The target is a glycosyltransferase from Escherichia coli.

Target sequence: MNDSSRSFSVLMSLYYKEDPVYLDSCFASLANQLLLPTEIVCVFDGPLNAELESVVFKWSEKLNITIVRLPVNVGLGNALNNGLAHCSFDIVARMDSDDICLPERFQKQIPLFLVIKTLYC

Starting nanobody binder, numbered sequentially: QVQLQESGGGLVQPGGSLRLSCAASGRSFSIYKASWFRQAPGKEREFVATAHWESGKTFYADSVQGRFTVSRDNAKNTVYLQMNSLKPEDTAVYYCAIHFWDDDYGGSFYWGQGTQVTVSS

Computed backbone of the complex, before any changes:
Amino acid sequence: MNDSSRSFSVLMSLYYKEDPVYLDSCFASLANQLLLPTEIVCVFDGPLNAELESVVFKWSEKLNITIVRLPVNVGLGNALNNGLAHCSFDIVARMDSDDICLPERFQKQIPLFLVIKTLYC
Amino acid sequence: QVQLQESGGGLVQPGGSLRLSCAASGRSFSIYKASWFRQAPGKEREFVATAHWESGKTFYADSVQGRFTVSRDNAKNTVYLQMNSLKPEDTAVYYCAIHFWDDDYGGSFYWGQGTQVTVSS
Repeated sequence: MNDSSRSFSVLMSLYYKEDPVYLDSCFASLANQLLLPTEIVCVFDGPLNAELESVVFKWSEKLNITIVRLPVNVGLGNALNNGLAHCSFDIVARMDSDDICLPERFQKQIPLFLVIKTLYC
Repeated sequence: QVQLQESGGGLVQPGGSLRLSCAASGRSFSIYKASWFRQAPGKEREFVATAHWESGKTFYADSVQGRFTVSRDNAKNTVYLQMNSLKPEDTAVYYCAIHFWDDDYGGSFYWGQGTQVTVSS
């Protein structure tokens, strides 16, 4: 059942040392979810190289990605706190840039979060 | 301080059309993303549509795909939601939201106050 109660944000942070091949696989796994994220908030924790930005912009064609650019690297925790302010939904799923999710991850997890509306790190 | 003003709501018969406006005013800013959400009585807020400035891409909830269109007027700093083929299920308070970049503080996320849309015979 697809209904409005399943709207959620994915929150992630990137910095200049991320591996663009892993990042590409991470986004591919998000695009392959049975329950697609309503939005992805992707924090650029300081300037990224052109290769990493190219991956993000490529996937922006298929995924609803919001880019939050921080002028300097502030560290994972601070970057995620900044990104949280840009999430449009109460349910926020954190994802590392090198995570690969099975297709059913959000289909199984999001209904559980509707009972517990808390931020996850 | 950014201020958002929605307008264009009202009462319309099924099959009718409305165009919602969201005018942004206040200090100088760069808008990255503008979104529309809605909330019907007794239901959770649901995503309707998003327009991204950098990519030029728009995303729509399945329930409105093909009937609603997001557009903008850059000269007026205004985002629009054209709603066609309206159904009683579209009855809700509609909210616009914007993300903007402030060079001093990174990004911010602002909500409008909402405008009522009622689709009834």

All structures and binding effects described here are computed predictions, not measurements.

## Candidate 1: H99Q

Binder His99, in CDR3, lightly contacts target Thr66, His86 and Ser88. In simulations of the complex, the H99Q variant is predicted to bind less favorably than the running best, here the starting design. It has no reliable pose, so its contacts are unknown. Glutamine is also polar, which suggests that the ring's shape matters.

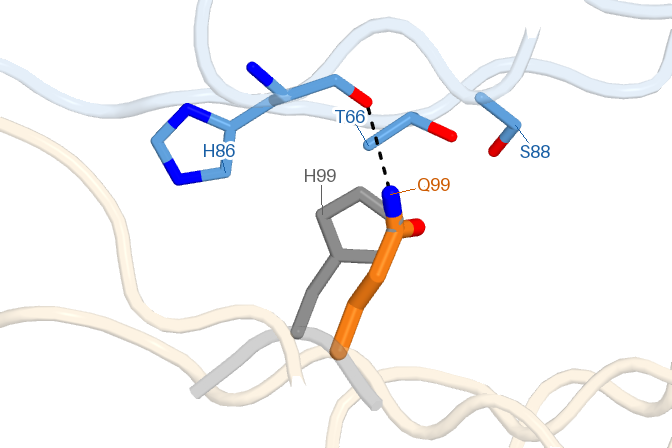
H99Q near target Thr66, His86 and Ser88, with the old side chain gray, the new one orange and target residues blue. Here and below, any dashes link polar atoms that lie close in one sampled model; the text counts only contacts that most of the models share.

## Candidate 2: F59V and F109L

Binder Phe59, in CDR2, rests against target Lys62, Leu63 and Asn64, while Phe109, in CDR3, meets target Ser88. The F59V/F109L variant is predicted to perform far worse than the running best and cannot be placed confidently. Losing two rings probably removes packing surface, but either edit could be responsible.

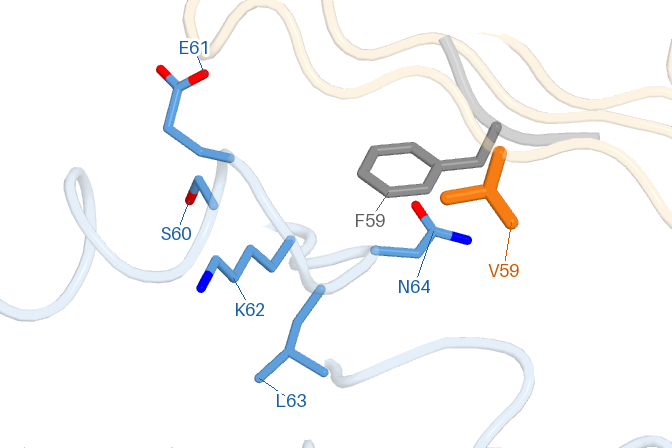
F59V, overlaid on the earlier pose, beside target Ser60 through Asn64.

## Candidate 3: W101Y

Binder Trp101, in CDR3, has no stable target contact. Engineered into the running best, W101Y is expected to leave binding about unchanged, and it is not kept. Tyrosine only grazes target Ile67, Val68 and Arg69, apparently too lightly to matter here.

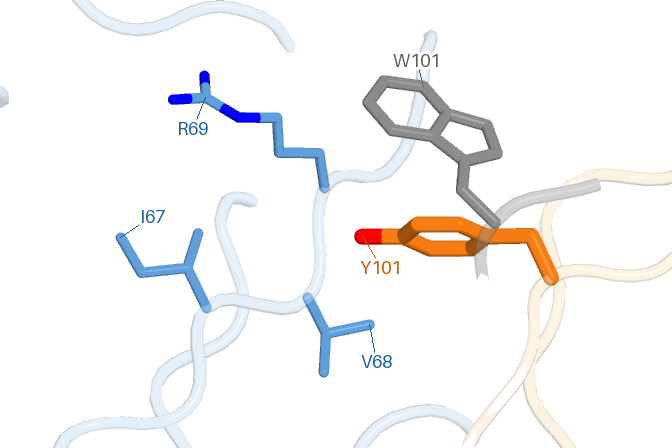
W101Y near target Ile67, Val68 and Arg69.

## Candidate 4: F59W and G107R

These edits enlarge binder Phe59, which lies against target Lys62 through Asn64, and CDR3 Gly107, which brushes target His86. The double change badly hurts predicted binding, and no dependable pose emerges. Either larger side chain might crowd the interface, and replacing glycine may also restrict the loop.

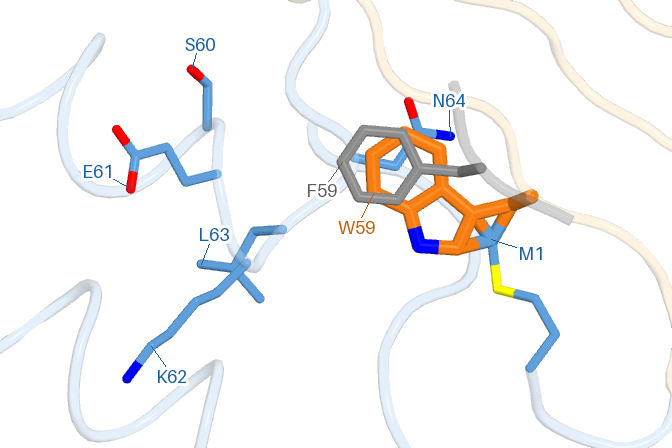
F59W with target Met1 and Ser60 through Asn64.

## Candidate 5: S28T

Binder Ser28, in CDR1, makes no lasting contact with the target. In simulations, the S28T variant is predicted to bind about as favorably as the running best, which stays unchanged. Threonine makes no lasting contact either, so its extra methyl group probably has nothing to meet.

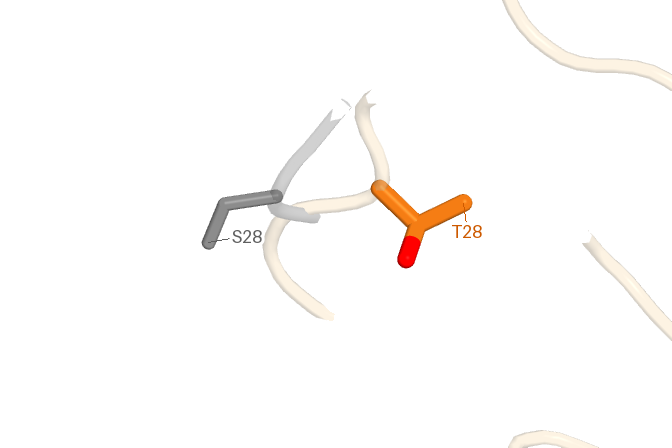
S28T, with the old binder overlaid on the new pose and no target residue close enough to draw.

## Candidate 6: E54S

Binder Glu54, in CDR2, just reaches target Phe57. Against the target, the E54S variant is predicted to perform worse than the running best. Its placement is uncertain, and that faint contact hardly explains the loss. Glutamate's length or negative charge may contribute.

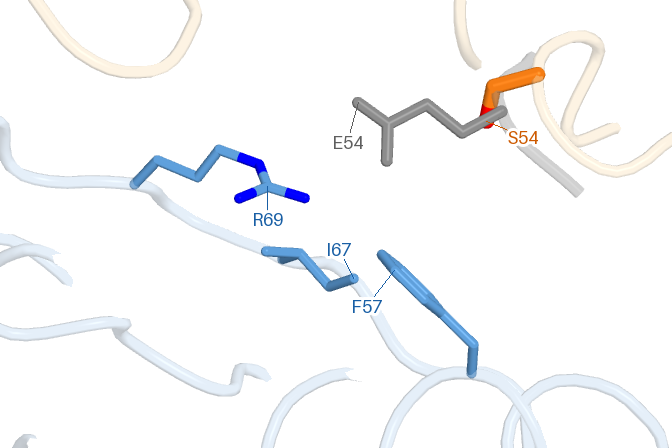
E54S near target Phe57, Ile67 and Arg69.

## Candidate 7: K33L

Binder Lys33, in CDR1, forms a salt bridge with target Glu39 and a hydrogen bond with target Thr66. Introduced into the running best, K33L greatly loosens modelled binding and leaves no convincing pose. Leucine's hydrocarbon side chain can make neither interaction, so this site probably needs a hydrogen bond donor.

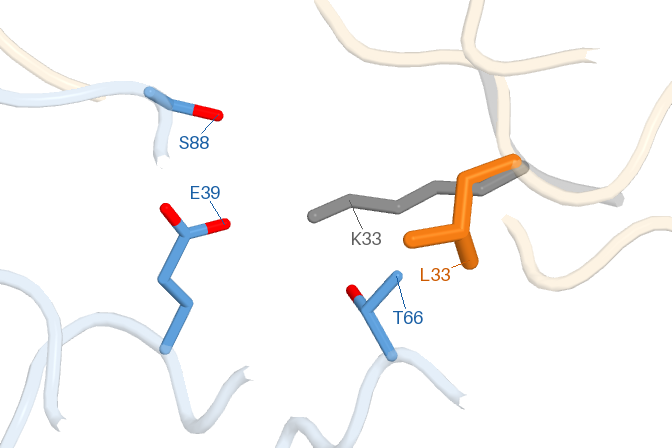
K33L, overlaid on the earlier pose, with target Glu39, Thr66 and Ser88.

## Candidate 8: H52R

Binder His52, in CDR2, hydrogen bonds to target Asn64. The H52R change severely hurts computed binding, and the variant's position is unresolved. Arginine can also donate hydrogen bonds, but it may be too long or too strongly charged for this site.

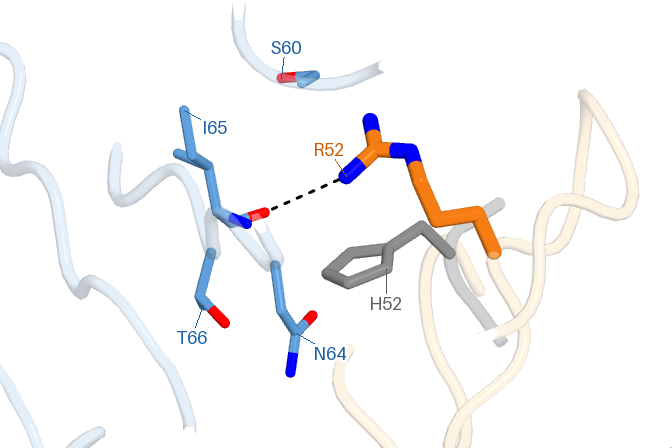
H52R near target Ser60, Asn64, Ile65 and Thr66.

## Candidate 9: K57T and D104S

Binder Lys57, in CDR2, lies against target Glu61 and forms a salt bridge with it. Asp104, in CDR3, has no persistent target contact. In simulations, the K57T/D104S variant is predicted to bind more favorably than the running best, and both edits are carried forward.

Thr57 hydrogen bonds to the backbone of target Ser60, while Ser104 remains without a steady partner. Binder Glu54 now packs against target Phe57, and binder Tyr105 against target Leu70. A shorter side chain or the removal of a charge may let the loops settle closer, though neither edit can be credited alone.

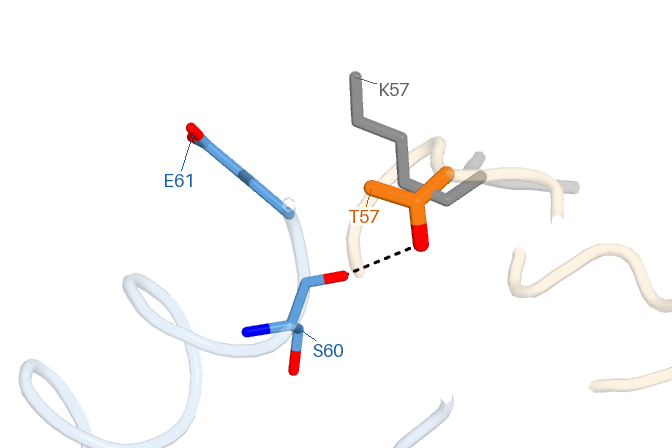
K57T beside target Ser60 and Glu61.

## Candidate 10: H52N

Binder His52 now hydrogen bonds to target Asn64 and the backbone of target Ile65. The H52N variant is predicted to perform better than the running best and replaces it.

Asn52 keeps only the backbone bond. Binder Lys33 gains a hydrogen bond to target Asn64 but loses its salt bridge, and binder His99 settles against target Thr66. Packing is lost between binder Phe47 and target Phe89, and between binder Tyr105 and target Leu70. Given the arginine result, a compact polar side chain seems to fit best beside this target strand.

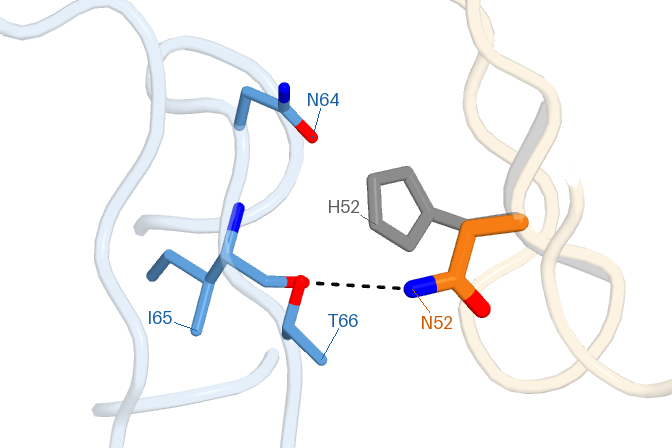
H52N beside target Asn64, Ile65 and Thr66.

## Candidate 11: E54I

Binder Glu54 now rests on target Phe57 and forms a salt bridge with target Arg69. Built into the running best, E54I sharply loosens predicted binding, with no trustworthy pose. Isoleucine could pack against a ring but cannot pair with arginine. Together with the serine result, this suggests that the negative charge matters.

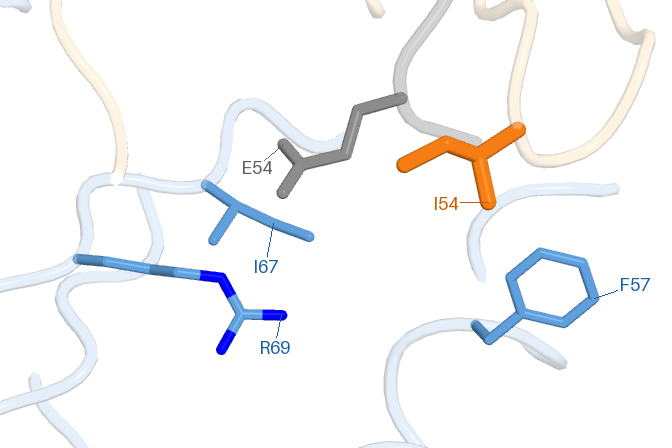
E54I near target Phe57, Ile67 and Arg69.

## Candidate 12: F59D and F109L

Binder Phe59 covers target Lys62 through Asn64, and binder Phe109 now leans on target His86. The paired change greatly hurts modelled binding, and new contacts cannot be assigned. Burying aspartate may be costly despite the nearby lysine. However, F109L is shared with candidate 2 and could account for both losses.

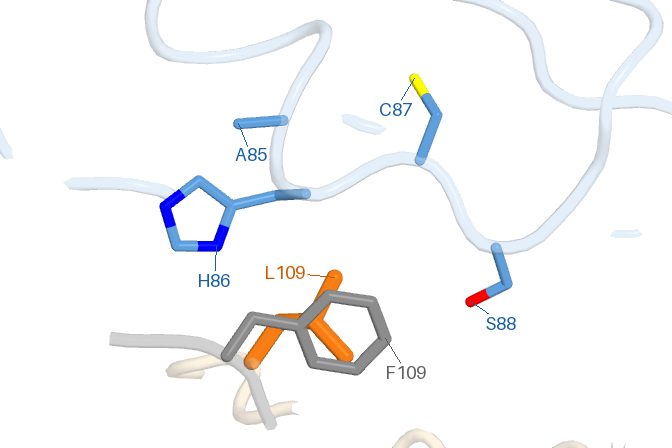
F109L near target Ala85, His86, Cys87 and Ser88.

## Candidate 13: W101Y

In the running best, binder Trp101 now packs against target Arg69. From simulations of the complex, the W101Y variant is expected to bind more favorably, and the edit is kept.

Tyr101 only skims target Arg69, but binder Tyr105 gains packing with target Leu70 and Pro71 and a hydrogen bond to the backbone of target Val72. The smaller ring may let CDR3 reposition. The same edit is neutral in candidate 3, so its value appears to depend on the surrounding design.

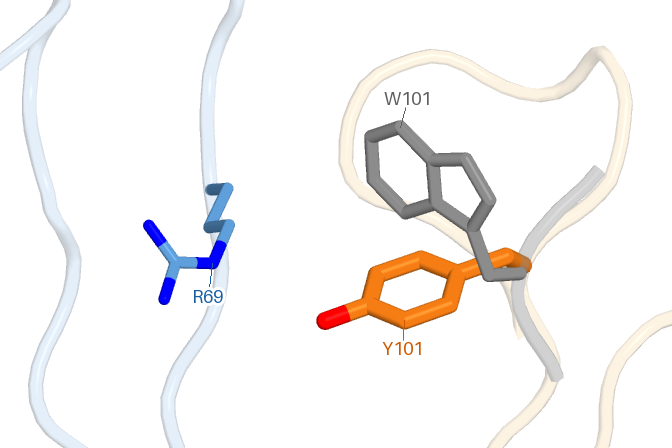
W101Y beside target Arg69.

## Candidate 14: S108Y

Binder Ser108, in CDR3, has a glancing contact with target His86. The S108Y variant is predicted to perform worse than the running best.

Tyr108 still only brushes that histidine. Binder Glu46 gains packing with target Ser4, and the backbone of binder Gly107 hydrogen bonds to target His86. However, binder Tyr105 loses its contacts with target Leu70, Pro71 and Val72, which probably outweighs those gains.

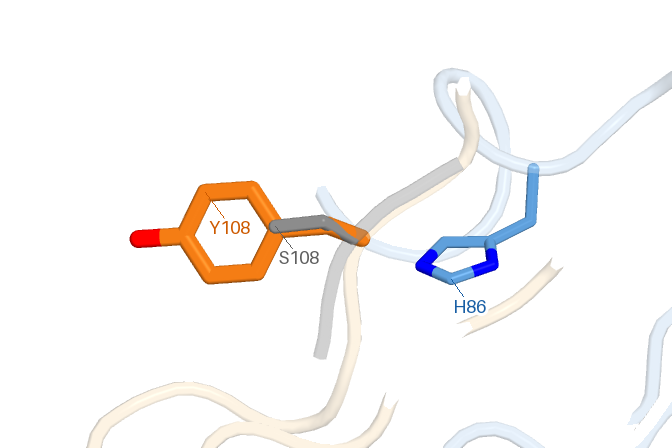
S108Y beside target His86.

## Candidate 15: T50H and H99L

Binder Thr50, in CDR2, grazes target Asn64. Binder His99 packs against target Thr66 and His86 and hydrogen bonds to the latter. Engineered into the running best, T50H and H99L greatly loosen computed binding and yield no clear pose. Leucine cannot keep that hydrogen bond, and His50 may crowd its site, but the two effects cannot be separated.

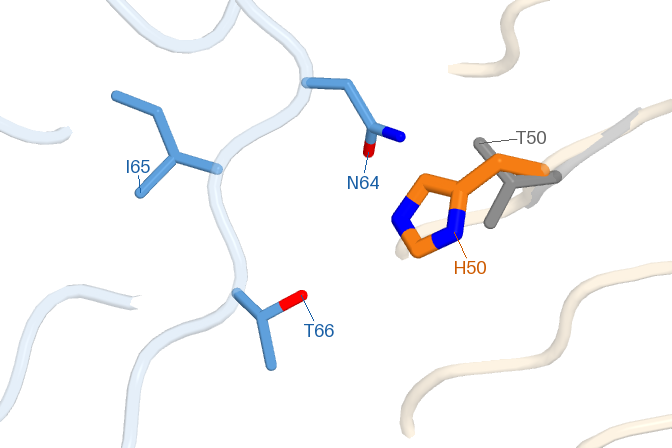
T50H, overlaid on the earlier pose, with target Asn64, Ile65 and Thr66.

## Candidate 16: Y32R and F59Y

Binder Tyr32, in CDR1, hydrogen bonds to the backbone of target Ile67, and binder Phe59 still sits against target Lys62 through Asn64. The combined change badly hurts predicted binding, leaving the arrangement of the complex uncertain. Arginine may disrupt the backbone bond, or the added hydroxyl at position 59 may fit poorly.

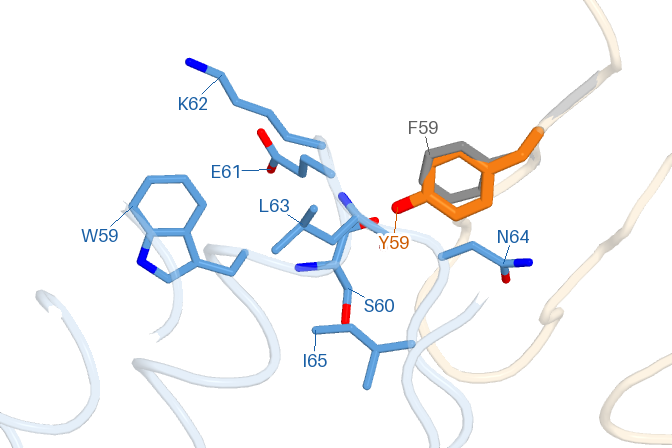
Binder F59Y, overlaid on the earlier pose, beside target Trp59 through Ile65.

## What this target wants from a binder

The overall best design is candidate 13, which carries H52N, K57T, W101Y and D104S and is predicted to bind far better than the starting nanobody.

Final sequence: QVQLQESGGGLVQPGGSLRLSCAASGRSFSIYKASWFRQAPGKEREFVATANWESGTTFYADSVQGRFTVSRDNAKNTVYLQMNSLKPEDTAVYYCAIHFYDDSYGGSFYWGQGTQVTVSS

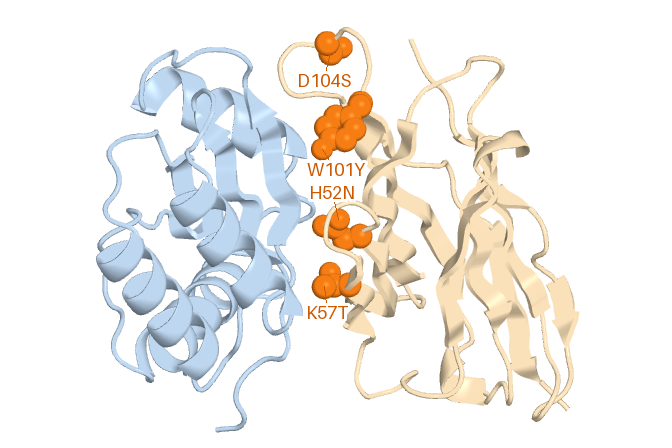
The final complex, with the target pale blue, the binder pale orange and side chains that differ from the start as orange spheres.

The predictions favor hydrogen bonding along target Asn64 through Ile67, supplied by binder Tyr32, Lys33 and a compact Asn52. They also favor an acidic residue at binder position 54, facing target Arg69, and histidine at binder position 99, against target Thr66 and His86. Short polar residues at binder positions 57 and 104 are supported only as a pair.

Aromatic side chains provide much of the modelled packing. Binder Phe59 covers target Lys62 through Asn64, binder Phe37, Phe109 and Trp111 gather around target Ser88, and binder Phe47 meets target Thr38. Binder Tyr105 reaches target Leu70, Pro71, Val74 and Asn82, apparently helped by tyrosine at binder position 101.

In the binder, the predictions argue against hydrophobic replacements for Lys33 or Glu54, arginine at position 52, and a bulky ring at position 108. They also favor keeping Phe59 and Phe109, although every replacement of either comes with a second edit, so their individual importance remains uncertain.